A glutamate juts from a helix of the target, a PRD domain-containing protein, beside a hydrophobic strip rich in leucine. The design facing it is a 73-residue helical minibinder.

Target: MTRRTARTTAGDGTGGPAGGGEGPLTERVAEAVADSSEPVTDTDRADLAELLPLIRRHAAQQGLVLDEERQLAVAVHALAFVRRVRHGERLDPLADELYAEVPGALLTAARQLVDAYCTPRGHTAPDSEVLLLALHFAVARHTGSGARPGDTETTRGAQA

Starting binder: VSELRLRRIETILAILGAMLRERDEVFLGASPEERARIARTPRGRRAERKIARLEERERRSLEAFDAEERAAA

Predicted starting complex, target first:
Amino acid sequence: MTRRTARTTAGDGTGGPAGGGEGPLTERVAEAVADSSEPVTDTDRADLAELLPLIRRHAAQQGLVLDEERQLAVAVHALAFVRRVRHGERLDPLADELYAEVPGALLTAARQLVDAYCTPRGHTAPDSEVLLLALHFAVARHTGSGARPGDTETTRGAQA
Amino acid sequence: VSELRLRRIETILAILGAMLRERDEVFLGASPEERARIARTPRGRRAERKIARLEERERRSLEAFDAEERAAA
């Protein structure tokens, strides 16, 4: 103790993970849309604080590992989704052909996630919201299974 | 095959994202009746035309990818 110096008390060992929420990711979203017509508000931050942990949990349950680009893309989508829920907006149906792009397990996970967020808020999200989220998961799964761990991802995007 | 499928999904997500951005920016929170009224304004008509072009682009992209997949099989 007497010899410990101004080296920041490294021994405290509690640099815990970002377990206090998704604040950093939410602020990345706010930065990404700062130039848009609808910048992130405090209400949006509160809604994202509820939704983003659900997205992380359900993605993890499917074994998905999202790189930073995919995390941000999904979170920007999440911003639009919480705004639609808050306004009671129902997304119009998407093309039926798109269901062929998504494994059923991802549709099921997305449905559970969307319902977990929407039901307490008195909102029934249409199948199109589920599909759109599941498409984001499908991209993450597809790139993850095609990319070699430890290999550098090329600037061409994931080789599948 | 895997590269073609990834490009297909990313292209579709980009088009869908653009459609949703145009729709939400103008129509978010509008009832069906209010949506019809907004659609008759200059701003609403411009947004509807952009959305219609994107819907057609989505349809053509899906057809083009299906054709590529059949030709590759």

That glutamate is target E101. The binder's first helix runs past it and along target V139, L135, L132 and L91, while the following loop and second helix meet target E89. All structures and outcomes here are computed, and none has been measured. Each trial makes a change to the parent, meaning the best design so far.

## Trial 1: E25T

How does E25T affect recognition of the target?

Prediction: Recognition looks essentially the same. Glutamate and threonine at this first-helix position both only graze target S37. The parent stays.

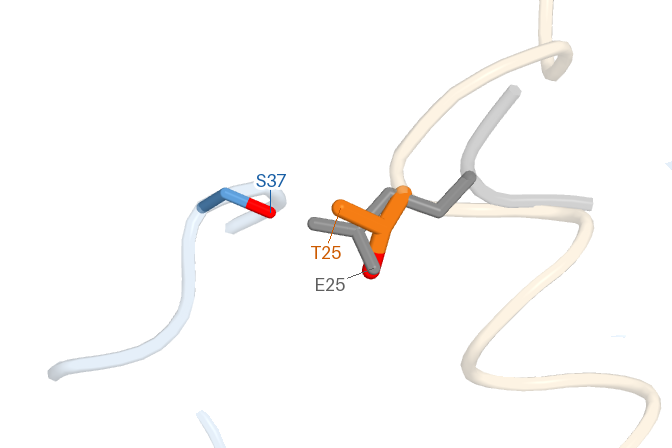
E25T beside target S37, with the old side chain gray, the new one orange and target residues blue. Each close-up shows one of several predicted models, with close polar atoms joined by dashes; the text goes by what most predictions agree on, which may be fewer bonds.

## Trial 2: R5E

How does the affinity of the R5E variant compare with the parent's?

Prediction: It is enhanced, and R5E is carried forward. This first-helix position gives up a salt bridge to target E101 and packing against target H142, leaving no stable contact. Elsewhere, binder I9, I12 and R23 gain contacts with target A138, E101 and E89 respectively, so the helix may settle better without the arginine.

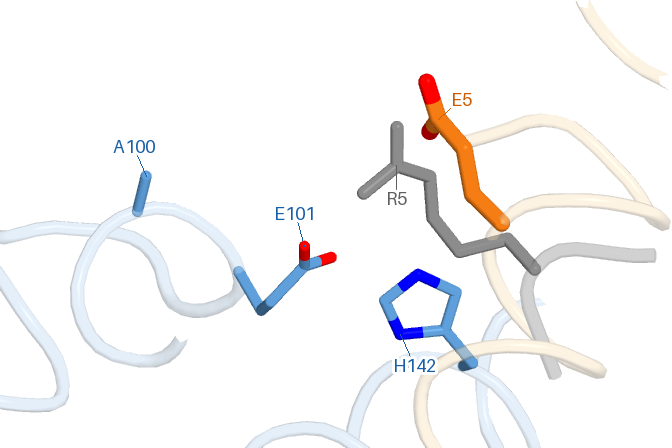
R5E with target A100, E101 and H142.

## Trial 3: L20A

A colleague asks whether L20A binds more strongly or more poorly than the parent. What is your opinion?

Prediction: Far more poorly, so the parent stays. Binder L20, in the first helix, rests against target L91 and L132. With alanine, no reliable bound arrangement emerges, perhaps because this parent depends on that hydrophobic contact.

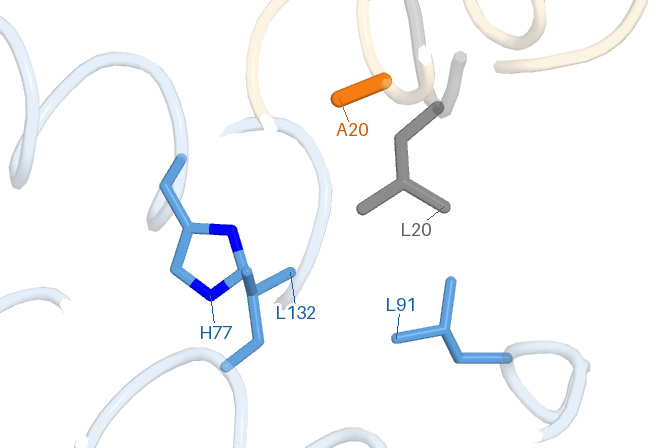
L20A with target H77, L91 and L132.

## Trial 4: I9L

How does I9L look for binding?

Prediction: Promising; binding improves, and I9L is carried forward. Isoleucine at this first-helix position touches target A138, while leucine also reaches V139 and H142. Branching farther from the backbone probably suits this patch. Binder D24 also loses an unfavorable approach to target E89, though binder L28 leaves target R84.

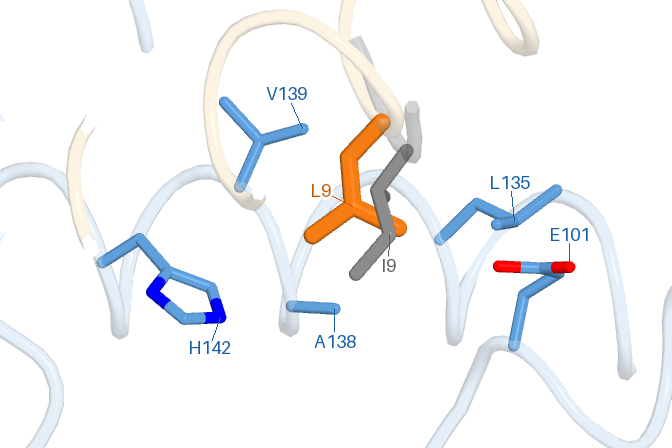
I9L with target A138, V139 and H142.

## Trial 5: L62M

What is L62M likely to do to binding?

Prediction: Likely nothing. The third-helix leucine only brushes target L98 and E101, and methionine finds no lasting partner. Binder L28 regains target R84 without evident benefit. The parent stays.

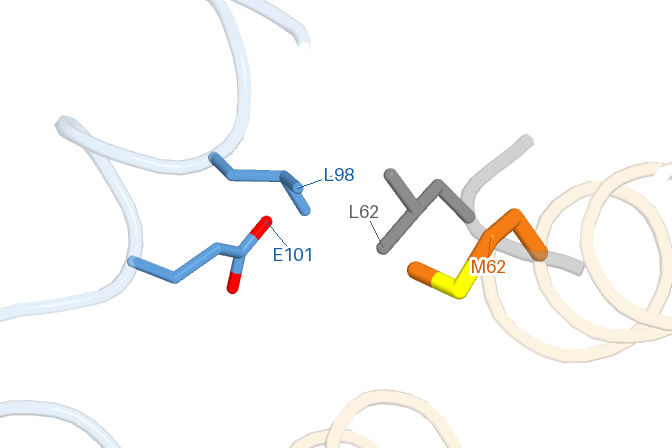
L62M with target L98 and E101.

## Trial 6: L6M

What impact does L6M have on binding strength?

Prediction: Strength decreases, so the change is dropped. Both side chains lie against target V139 and H142 from the first helix. Binder E5 and L16 lose packing with target H142 and L94 respectively, but new contacts form with target E101, S37 and E89. The contacts leave the decline unexplained.

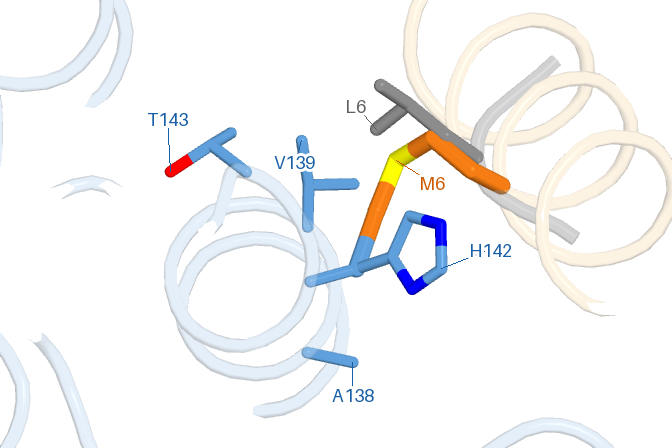
L6M with target V139 and H142.

## Trial 7: L9D

Could you explain the effect of L9D on recognition?

Prediction: Recognition suffers greatly, and L9 stays. Leucine nestles against target A138, V139 and H142, whereas the aspartate variant cannot be placed with confidence. Burying a short, charged side chain in this largely nonpolar patch is probably costly.

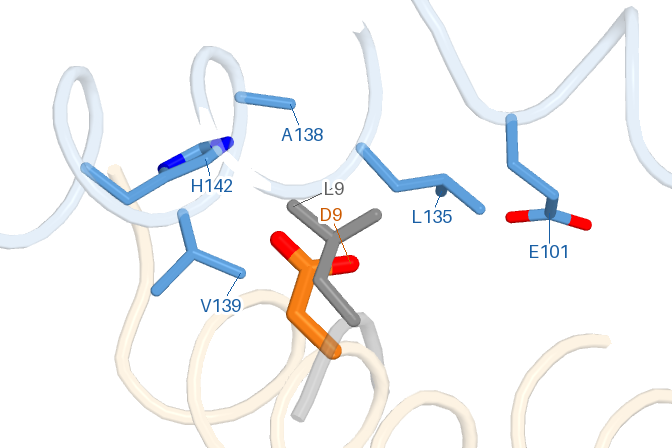
L9D laid onto the parent's pose, with target A138, V139 and H142.

## Trial 8: E5L

Is affinity enhanced, diminished or comparable with E5L?

Prediction: Sharply diminished, so E5 stays. In the current parent, binder E5 touches target H142 and hydrogen-bonds to it. Leucine yields no dependable complex, suggesting that this position prefers a polar side chain.

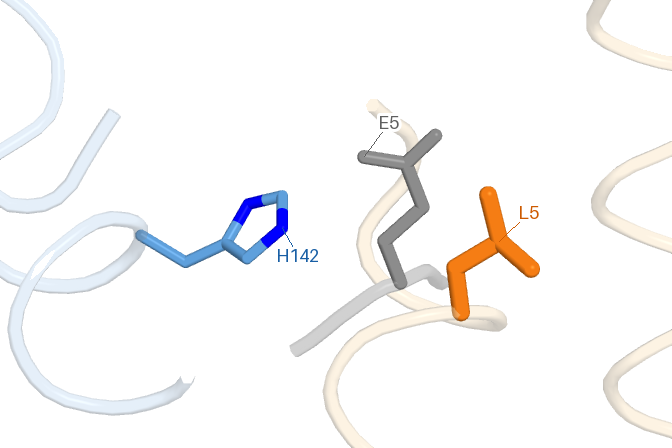
E5L laid onto the parent's pose, beside target H142.

## Trial 9: I12A

My colleague wonders how I12A binds relative to the parent. What do you expect?

Prediction: Much more poorly, and the parent stays. From the first helix, binder I12 spans target L98, E101 and L135. The alanine variant has no convincing placement, plausibly because a methyl group cannot fill that space.

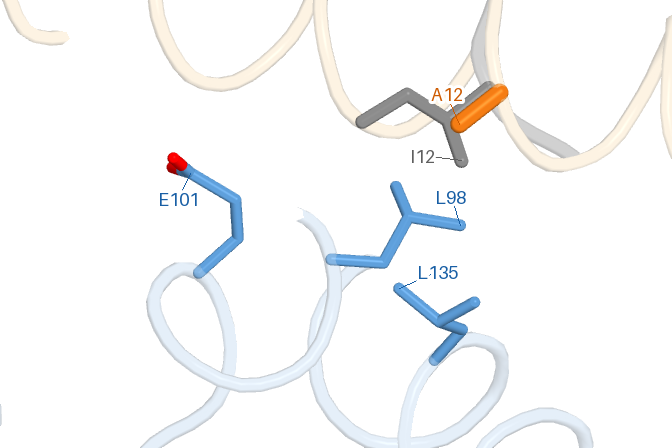
I12A with target L98, E101 and L135.

## Trial 10: E63A

How does binding look with E63A?

Prediction: Unremarkable, with binding about the same. Neither side chain at this third-helix position holds a contact with the target. The change is not kept.

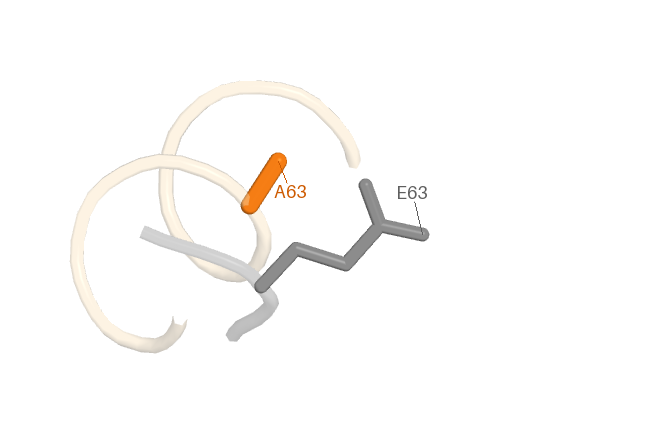
E63A, with no target residue close enough to draw.

## Trial 11: E5Q

What is E5Q likely to do?

Prediction: Likely nothing to binding, and the parent stays. Glutamine still touches target H142 but loses the hydrogen bond. Near target E89, binder G29 gains a backbone hydrogen bond while D24 brings a like charge close. Position 5 apparently does not need a negative charge.

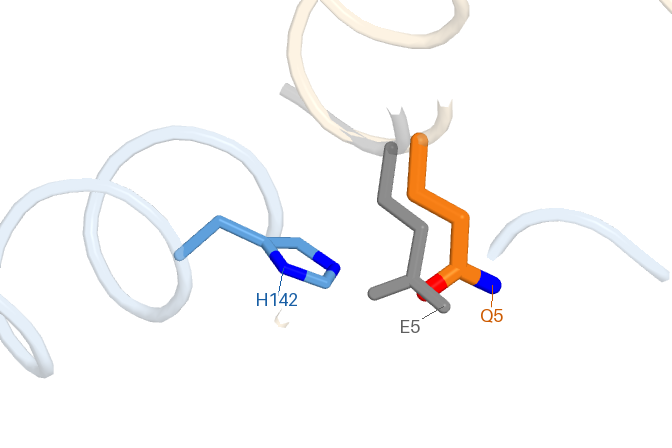
E5Q beside target H142.

## Trial 12: R8Y

What is the impact of R8Y on binding strength?

Prediction: Strength falls steeply, so R8 stays. This first-helix arginine lies against target E101 and forms a salt bridge with it. Tyrosine leaves the binder's placement uncertain, probably through the lost charge pairing, although its bulky ring may contribute.

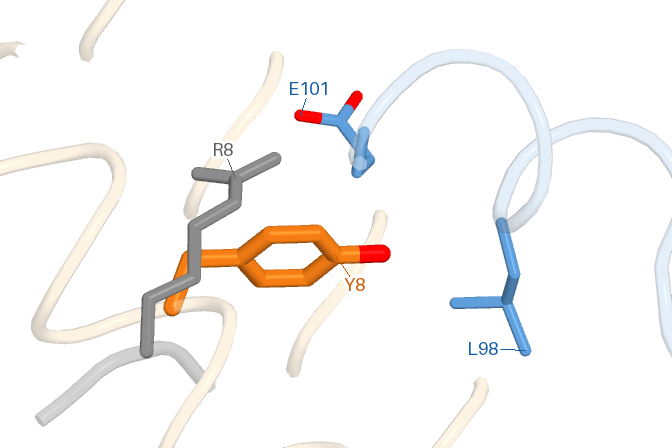
R8Y with target L98 and E101.

## Trial 13: R23S

Could you help me understand how R23S affects recognition?

Prediction: Recognition is essentially unchanged, and the parent stays. Late in the first helix, serine gives up arginine's packing with target L91 and salt bridge to target D92. New contacts from binder V1, L9 and G29 may compensate.

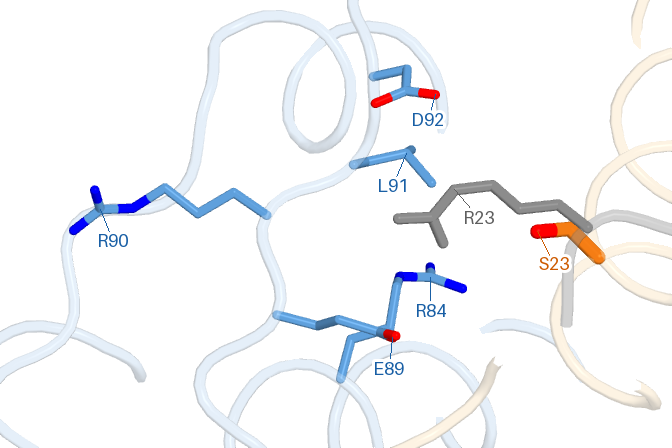
R23S with target L91 and D92.

## Trial 14: L20A

How does L20A compare in affinity with the current parent?

Prediction: Affinity is greatly enhanced, and L20A is carried forward. Leucine's packing with target L91 and L132 gives way to glancing contact with target R84 and L91. Binder L9, R23 and D24 gain packing with target E101, D92 and R84 respectively, while binder I12 leaves target L98.

A smaller side chain may let the helix seat more closely. The parent in trial 3, where this change fares badly, differs only in lacking I9L, so the benefit appears to depend on binder L9.

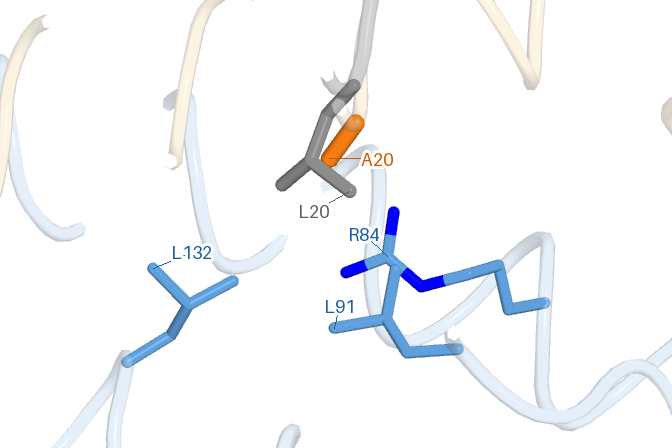
L20A with target R84, L91 and L132.

## Trial 15: A20W

What should I tell a colleague about how A20W binds compared with the parent?

Prediction: It binds far more poorly, so A20 stays. Alanine skims target R84 and L91, whereas tryptophan presses against target A80 and L132. Binder R23 loses packing with target D92, and binder L28 and R35 lose their contacts with target E89. The large ring may prop this end of the interface open.

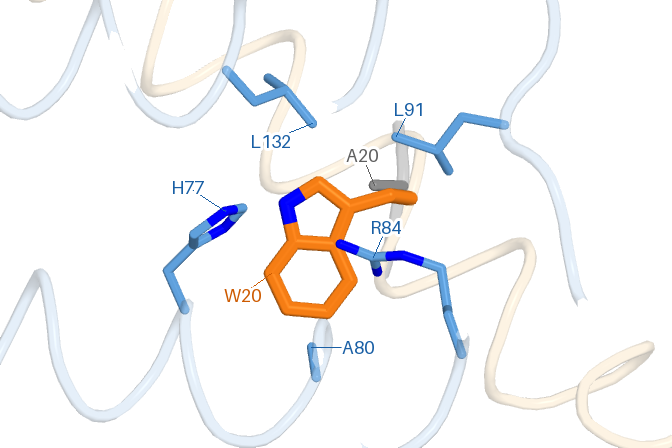
A20W with target A80, R84, L91 and L132.

## Trial 16: E58L

How does E58L look for binding?

Prediction: Unremarkable; binding is comparable, and the parent stays. Either side chain reaches target L98 from the third helix, so extra hydrophobicity seems to add little. Binder E5 gains a hydrogen bond to target H142, while binder L9 leaves target E101.

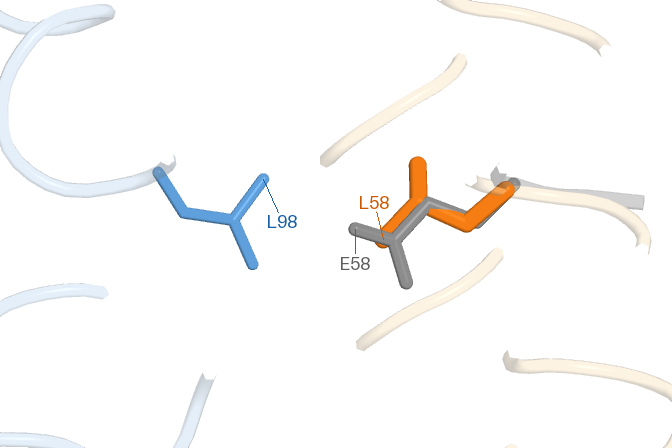
E58L beside target L98.

## Trial 17: I12T

What is I12T likely to do to binding?

Prediction: Likely diminish it severely, so I12 stays. Isoleucine contacts target E101 and L135, while threonine retains only L135. The binder shifts, and its L6 loses target V139. As with alanine, the likely problem is too little hydrophobic bulk.

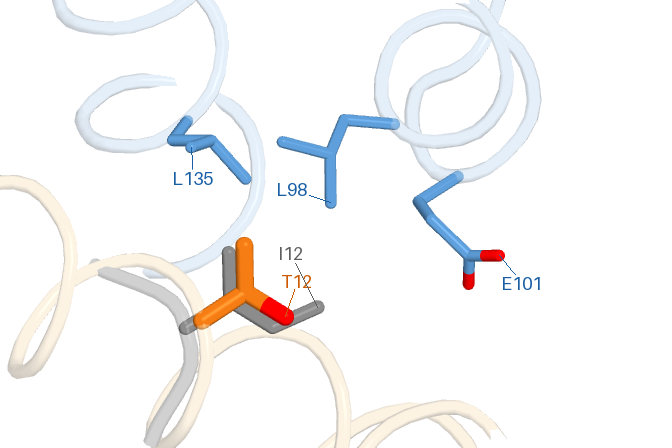
I12T with target L98, E101 and L135.

## What does this target want from a binder?

The best design overall is R5E+I9L+L20A, predicted to bind far better than the start through a confidently modelled interface.

Final binder: VSELELRRLETILAILGAMARERDEVFLGASPEERARIARTPRGRRAERKIARLEERERRSLEAFDAEERAAA

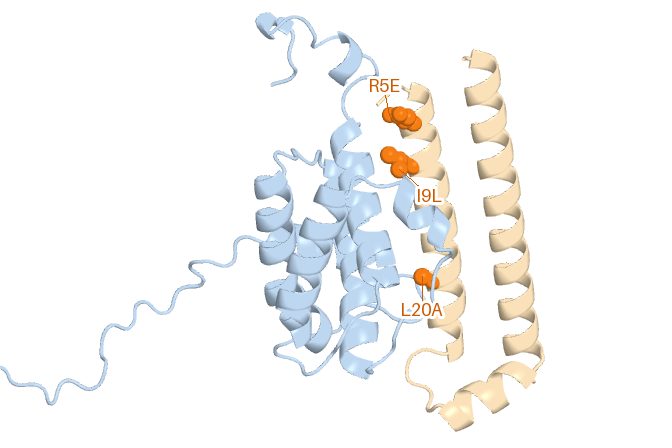
The final complex, with the target pale blue, the binder pale orange and the side chains of R5E+I9L+L20A as orange spheres.

The predictions favor an aliphatic face on the binder's first helix: leucine at 6 and 9 near target A138, V139 and H142, and isoleucine at 12 against target L135. Binder L13 and L16 extend that face, though neither is varied here. Around it, binder R8 pairs with target E101 and appears important, while R23's pairing with target D92 looks dispensable where tested. Binder D24, L28 and R35, also untested, meet the target around R84 and E89.

The predictions also favor glutamate or glutamine at binder position 5, and alanine at 20 provided leucine occupies 9. The changes tried at 25, 58, 62 and 63 make little computed difference. They point away from arginine or leucine at 5, methionine at 6, tyrosine at 8, aspartate at 9, smaller side chains at 12 and tryptophan at 20.